Side-chain swaps in a nanobody against a SnoaL-like polyketide cyclase

The target is a bacterial SnoaL-like polyketide cyclase: MTTQYPFVRELYDAFQQGEFKRWDALVAENVLVNSTMGRDIQGRESLKGWASQFVNALQSRVDLVDEFEAIDAAGNGRAFFTVCLDWKHAEVFMGMQPTGREGTSIETMLLTVKDGKVVRWDVADNTVEINIYFWERGWAIPHNVHPEVLAKGIERRPNTV

The starting nanobody, numbered sequentially along its chain, is: EVQLVESGGGLVQPGGSLRLSCAASGFTSSLKTMGWFRQAPGQEREFVALILWNFGRTDYSDSAKGRFTISRDNAKNTVYLQMNSLKPEDTGVYFCAAANKNFFITLESLYDYWGQGTQVTVSS

Every structure and outcome here is a prediction, and none rests on a binding measurement.

What does N54→S do in the binder's CDR2 loop? Predicted affinity increases, and this variant becomes the working design. Both residues hydrogen bond to target Q59 through their backbone. The asparagine side chain also bonds to the backbone of target A90, whereas the shorter serine offers its hydroxyl to Q59. That change of partner may account for the gain in this setting.

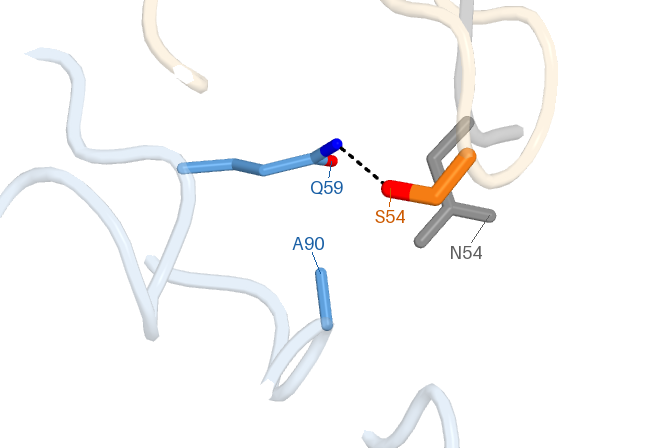
N54→S beside target Q59 and A90, with the old side chain in gray, the new one in orange and target residues in blue. These views use one predicted model apiece and draw its polar contacts as dashes; only those that persist from model to model count as bonds in the text.

How does the design respond to L52→N, also in CDR2? The modelled interface deteriorates sharply, so L52 stays. Leucine rests against target Q59, while the asparagine variant cannot be placed reliably on the target. Although glutamine has a polar tip, its methylene groups can pack against a hydrocarbon, and leucine probably supplies a fit that asparagine cannot.

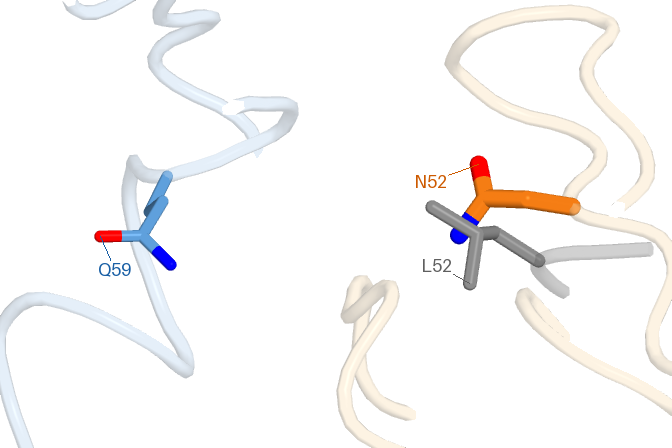
L52→N shown with target Q59.

What follows from N102→F in the binder's CDR3 loop? The variant is predicted to bind far more weakly and is set aside. N102 lies against target N56, Q59 and E91 and hydrogen bonds to each, with backbone atoms on both sides taking part at N56. Phenylalanine yields no trustworthy complex. Its ring is larger and cannot replace the amide's hydrogen bonds, a likely problem in such a polar spot.

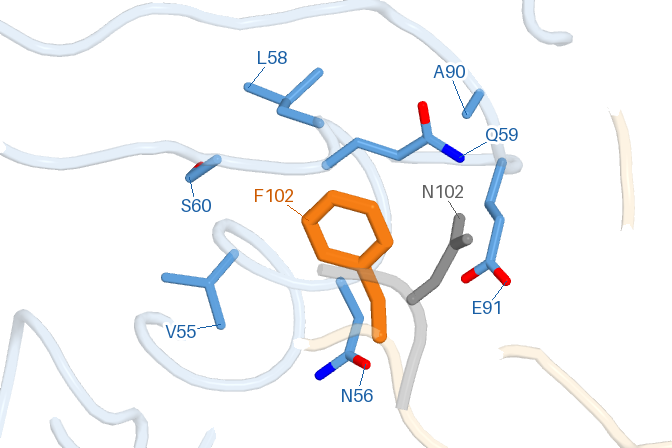
N102→F laid onto the earlier design's pose, among target residues including N56, Q59 and E91.

Does adding a hydroxyl through F104→Y in CDR3 matter? Predicted affinity decreases steeply, and F104 is kept. The phenylalanine ring lies against target R61, a common pairing for aromatic and arginine side chains. With tyrosine the binding geometry is uncertain, so the contacts do not reveal the cause. The hydroxyl may lack either room or a hydrogen-bond partner.

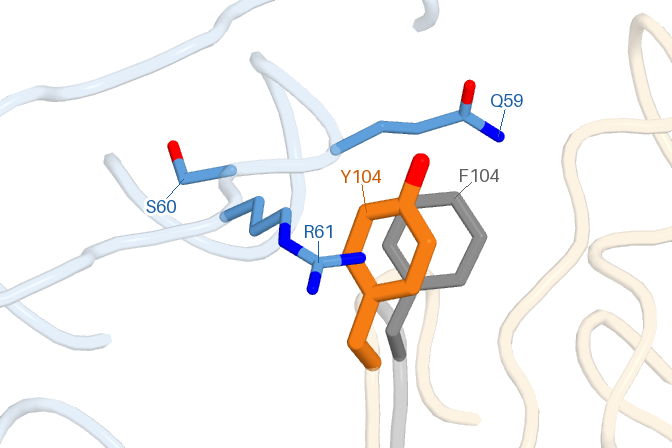
F104→Y beside target Q59, S60 and R61.

What about L110→Y, further along CDR3? The modelled interaction gets much weaker, leaving the working design unchanged. Leucine touches E19 in a target loop, and the tyrosine variant has no dependable placement. One possible reading is that a long, rigid ring takes up too much space next to this loop.

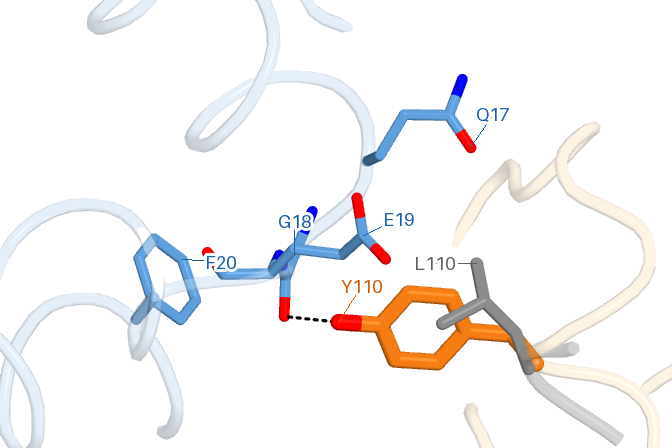
L110→Y with target Q17, G18, E19 and F20.

How does R57→T in CDR2 fare? It is predicted to bind much more weakly, so arginine remains. R57 hydrogen bonds to both the backbone and side chain of target Q59 and lies along target Q59 and K88. No reliable complex emerges with threonine, which can form hydrogen bonds but is probably too short to reach the same partners.

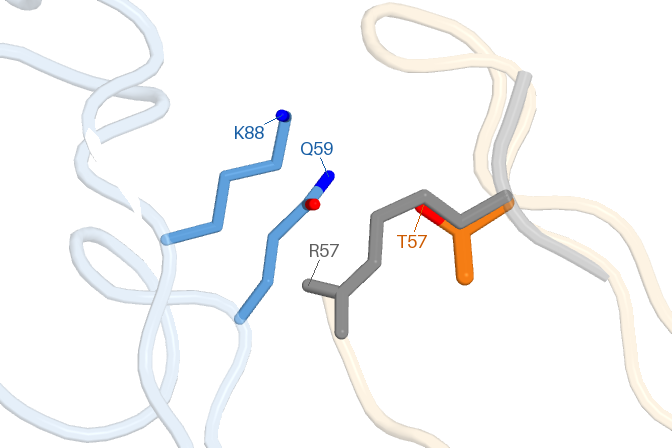
R57→T overlaid on the earlier design's pose, with target Q59 and K88.

What happens with a compact side chain in CDR3, as in N102→V? The modelled interface deteriorates badly, and the swap is dropped. Valine is close to asparagine in size, but its side chain cannot hydrogen bond to target N56, Q59 or E91, and the variant's position on the target is unresolved. This suggests that bulk alone does not explain the phenylalanine result.

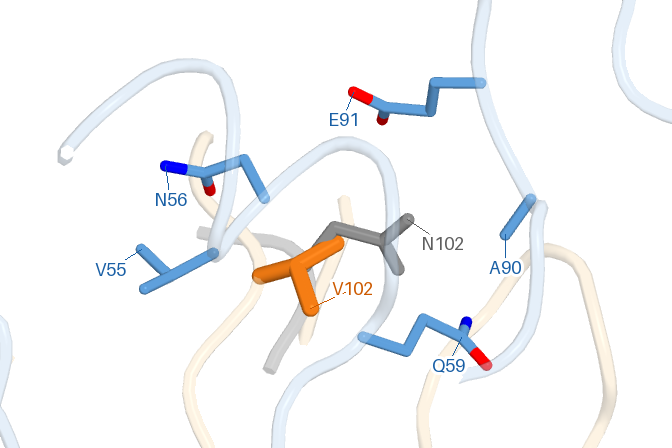
N102→V laid onto the earlier design's pose, near target V55, N56, Q59, A90 and E91.

What is the effect of F103→R at the next CDR3 position? Predicted affinity decreases, and the working design stays as it is. Phenylalanine contacts target Q17, G18, V55, N56 and Q59. Arginine keeps the packing at G18 and V55 and hydrogen bonds to N56 and to the backbone of Q17 and G18. The backbone of binder T58 also gains a bond to target R61. These additions may not repay the cost of confining a long, charged side chain and stripping away its water.

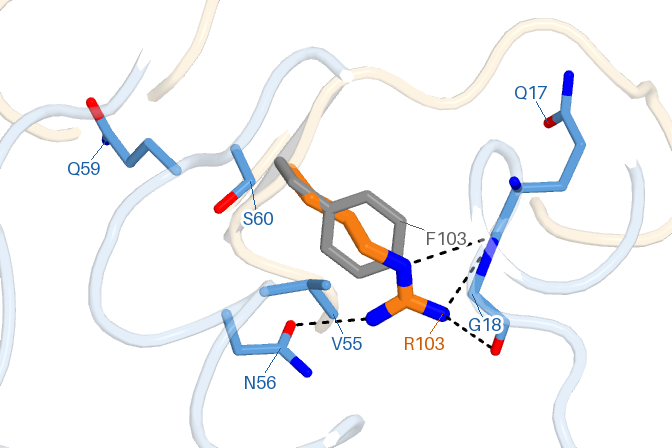
F103→R among target Q17, G18, V55, N56, Q59 and S60.

And how does N102→I in CDR3 compare with the working design? The modelled interaction becomes far weaker, so N102 is retained. Asparagine's bonds to target N56, Q59 and E91 give way to a complex too uncertain to interpret. Isoleucine offers more hydrocarbon than valine, but nonpolar surface appears to be no substitute for the amide.

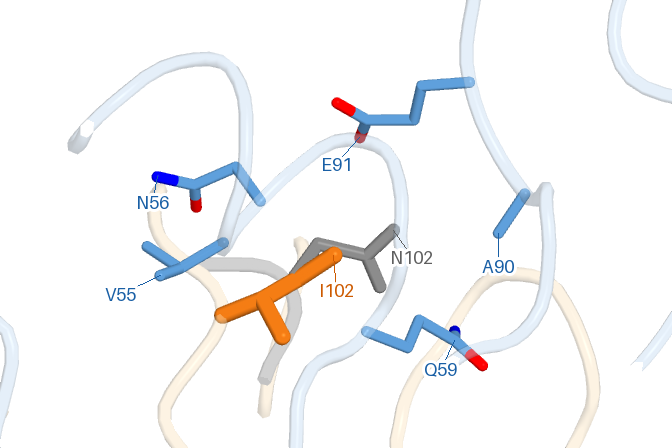
N102→I superimposed on the earlier design's pose, with target V55, N56, Q59, A90 and E91.

What if a CDR3 side chain is removed altogether, with F103→G? The modelled interface improves, and G103 joins S54 in the working design. The ring's contacts with target Q17, G18, V55, N56 and Q59 disappear, and glycine makes no lasting contact of its own. Elsewhere, binder K101 gains a hydrogen bond to the backbone of target G18, binder R57 to the backbone of target D86, and the backbone of binder F104 to target Q16. In exchange, R57 loses its bond to the Q59 side chain, and binder N102 no longer packs against target E91. The extra room or flexibility may let neighboring residues settle more favorably.

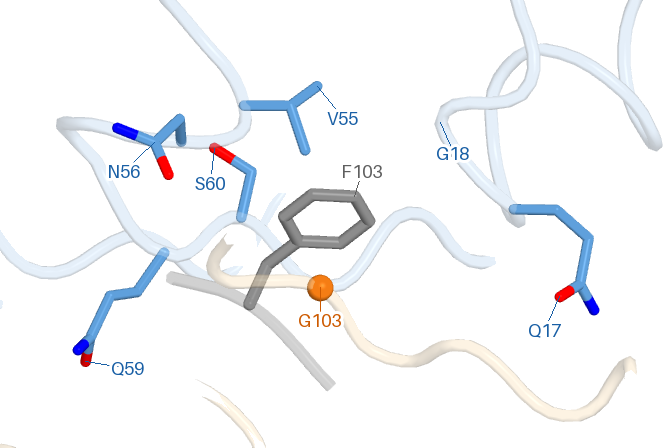
F103→G with target Q17, G18, V55, N56, Q59 and S60.

Where does T106→I in CDR3 lead? Predicted affinity decreases greatly, and threonine stays. T106 hydrogen bonds to target Q17 through both its backbone and its hydroxyl, whereas the isoleucine variant finds no convincing position on the target. Isoleucine keeps the branched shape but loses the hydroxyl and adds bulk, and either difference could be responsible.

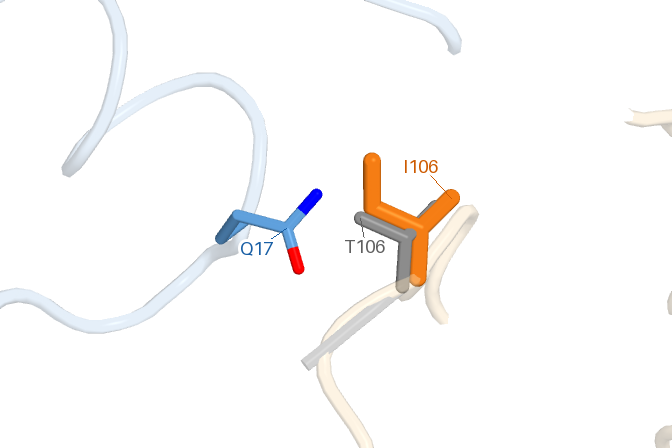
T106→I next to target Q17.

What comes of L110→G in CDR3? This variant is predicted to bind more tightly and becomes the working design. Leucine by now rests against target Q17 and E19, while glycine only grazes E19. Binder S109 gains a hydrogen bond to E19, and binder I105 loses its packing against Q17. Taken with the tyrosine result, this suggests that bulk at position 110 hinders a polar contact better suited to the glutamate.

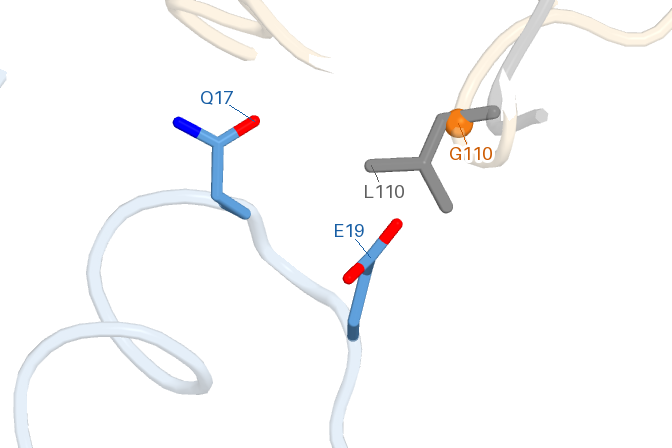
L110→G beside target Q17 and E19.

What does S54→N do, restoring the original CDR2 residue at this stage? Predicted affinity is about unchanged, and the working design keeps serine. The backbone bond to target Q59 persists, while the side chain switches from Q59 back to the backbone of target A90. The contacts do not explain why serine's earlier advantage fades. It may depend on CDR3, which has since changed.

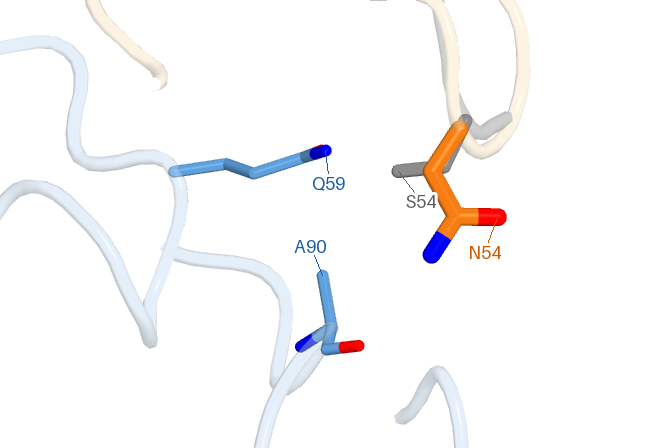
S54→N with target Q59 and A90.

How does an exchange of polar residues, T106→N in CDR3, turn out? The modelled interaction gets weaker, so T106 remains. Asparagine bonds to target Q17 through backbone and side chain just as threonine does, leaving the decline unexplained by the contacts. The loss is smaller than with isoleucine, which would fit a site that needs a hydrogen-bonding group and prefers threonine's geometry.

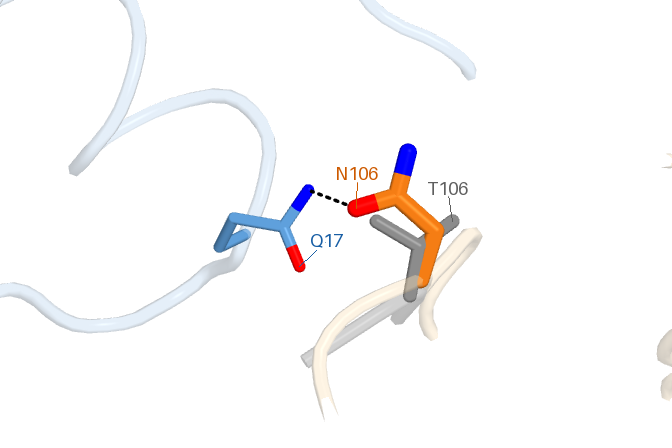
T106→N shown with target Q17.

What is the result of S109→G in CDR3? The modelled interface deteriorates severely, and serine is kept. Its hydroxyl hydrogen bonds to target E19, which glycine hardly reaches. A hydroxyl is a good donor to a carboxylate, so losing that bond is the likely cause, though adjacent glycines at binder positions 109 and 110 might also loosen the loop too much.

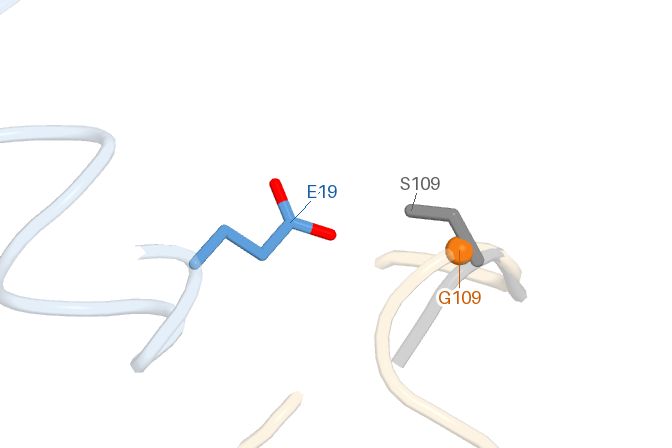
S109→G next to target E19.

What happens when N102→D changes the charge in CDR3 while keeping the shape? The variant is predicted to bind far more weakly and is not carried forward. Asparagine bonds to the backbone of target N56 and to target Q59 and E91, but aspartate gives no reliable arrangement. Its charged side chain cannot donate hydrogen bonds and would sit near the negative E91, so matching the shape is apparently not enough.

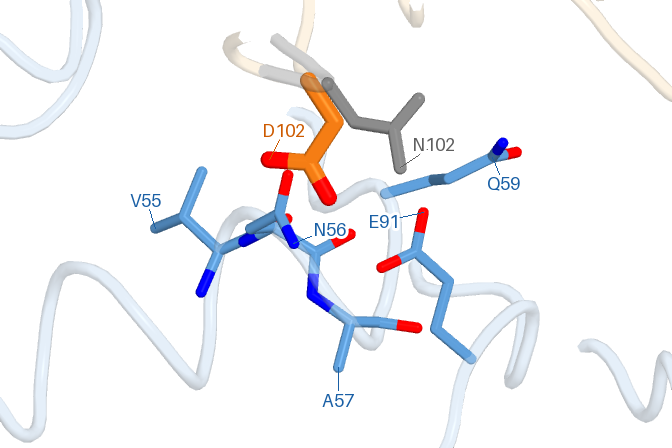
N102→D laid onto the earlier design's pose, with target V55, N56, A57, Q59 and E91.

How does N102→V behave now that CDR3 carries G103 and G110? Predicted affinity again decreases sharply, and N102 stays. Asparagine still hydrogen bonds to target N56, Q59 and E91 in the working design, and valine again leaves the complex ill defined. The altered loop seems to depend on this amide much as before.

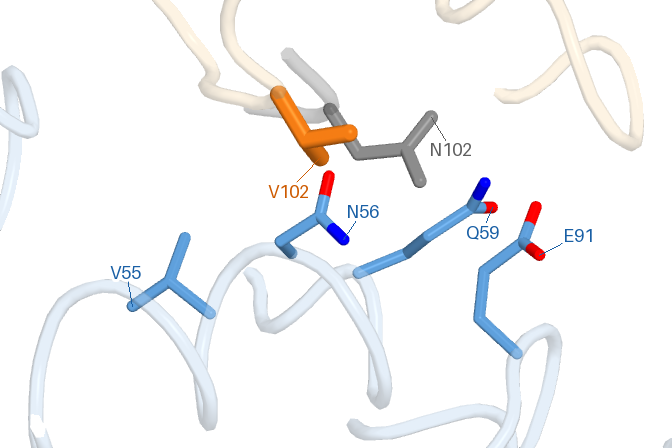
N102→V among target V55, N56, Q59 and E91.

What does a charge reversal in CDR2, R57→E, bring? The modelled interaction gets much weaker, so arginine is retained. Here R57 bonds to the backbone of target Q59 and lies along target K88, and the glutamate variant cannot be positioned with any certainty. A negative charge might seem to suit the lysine, but glutamate is shorter and cannot donate to a backbone carbonyl. Together with the threonine result, this points to a need for both reach and a donor group.

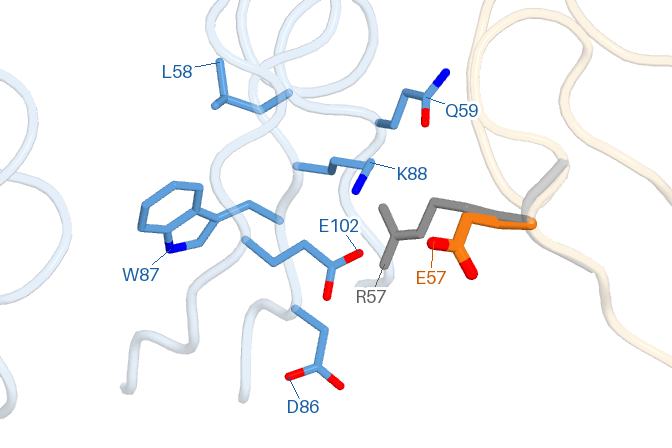
R57→E overlaid on the earlier design's pose, among target residues including Q59, D86 and K88.

The best design of the series carries N54→S + F103→G + L110→G. It is predicted to bind far more tightly than the start, and its modelled interface is of moderate confidence.

Its sequence is: EVQLVESGGGLVQPGGSLRLSCAASGFTSSLKTMGWFRQAPGQEREFVALILWSFGRTDYSDSAKGRFTISRDNAKNTVYLQMNSLKPEDTGVYFCAAANKNGFITLESGYDYWGQGTQVTVSS

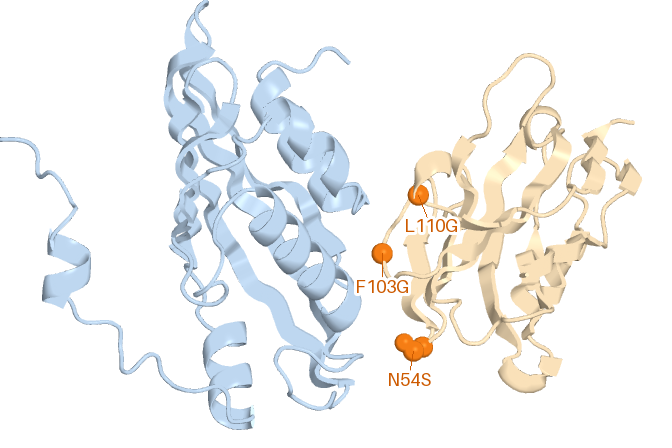
The whole final complex, with the target in pale blue, the binder in pale orange and the side chains that differ from the start as orange spheres.

Against this target, the predictions favor well-placed hydrogen bonds supported by selective packing. Around target N56, Q59 and E91, they call for asparagine at binder position 102, where aromatic, branched nonpolar and acidic replacements all do far worse. Target Q59 is also served by the nonpolar binder L52 and by the long donor side chain of binder R57, while binder position 54 takes serine or asparagine about equally well in the final setting. Beside target R61, binder position 104 favors phenylalanine over tyrosine.

Along target Q16 to E19, the predictions favor small hydroxyl-bearing side chains, with binder T106 bonding to Q17 and binder S109 to E19. Glycine is preferred at binder positions 103 and 110, probably because it lets neighboring residues reach this stretch. The final model also has salt bridges from binder K32 to target E91 and from binder D59 to target R61, with binder F55 against target K88, A90 and G100 and binder L107 against target Q17, though no variant tests these positions.

The predictions argue against bulk at binder positions 103 and 110, against shortening R57 or making L52 polar, and against removing the donor groups of N102, T106 and S109. They also favor judging a swap by the whole interface, since a side chain with many contacts of its own can still be worth removing.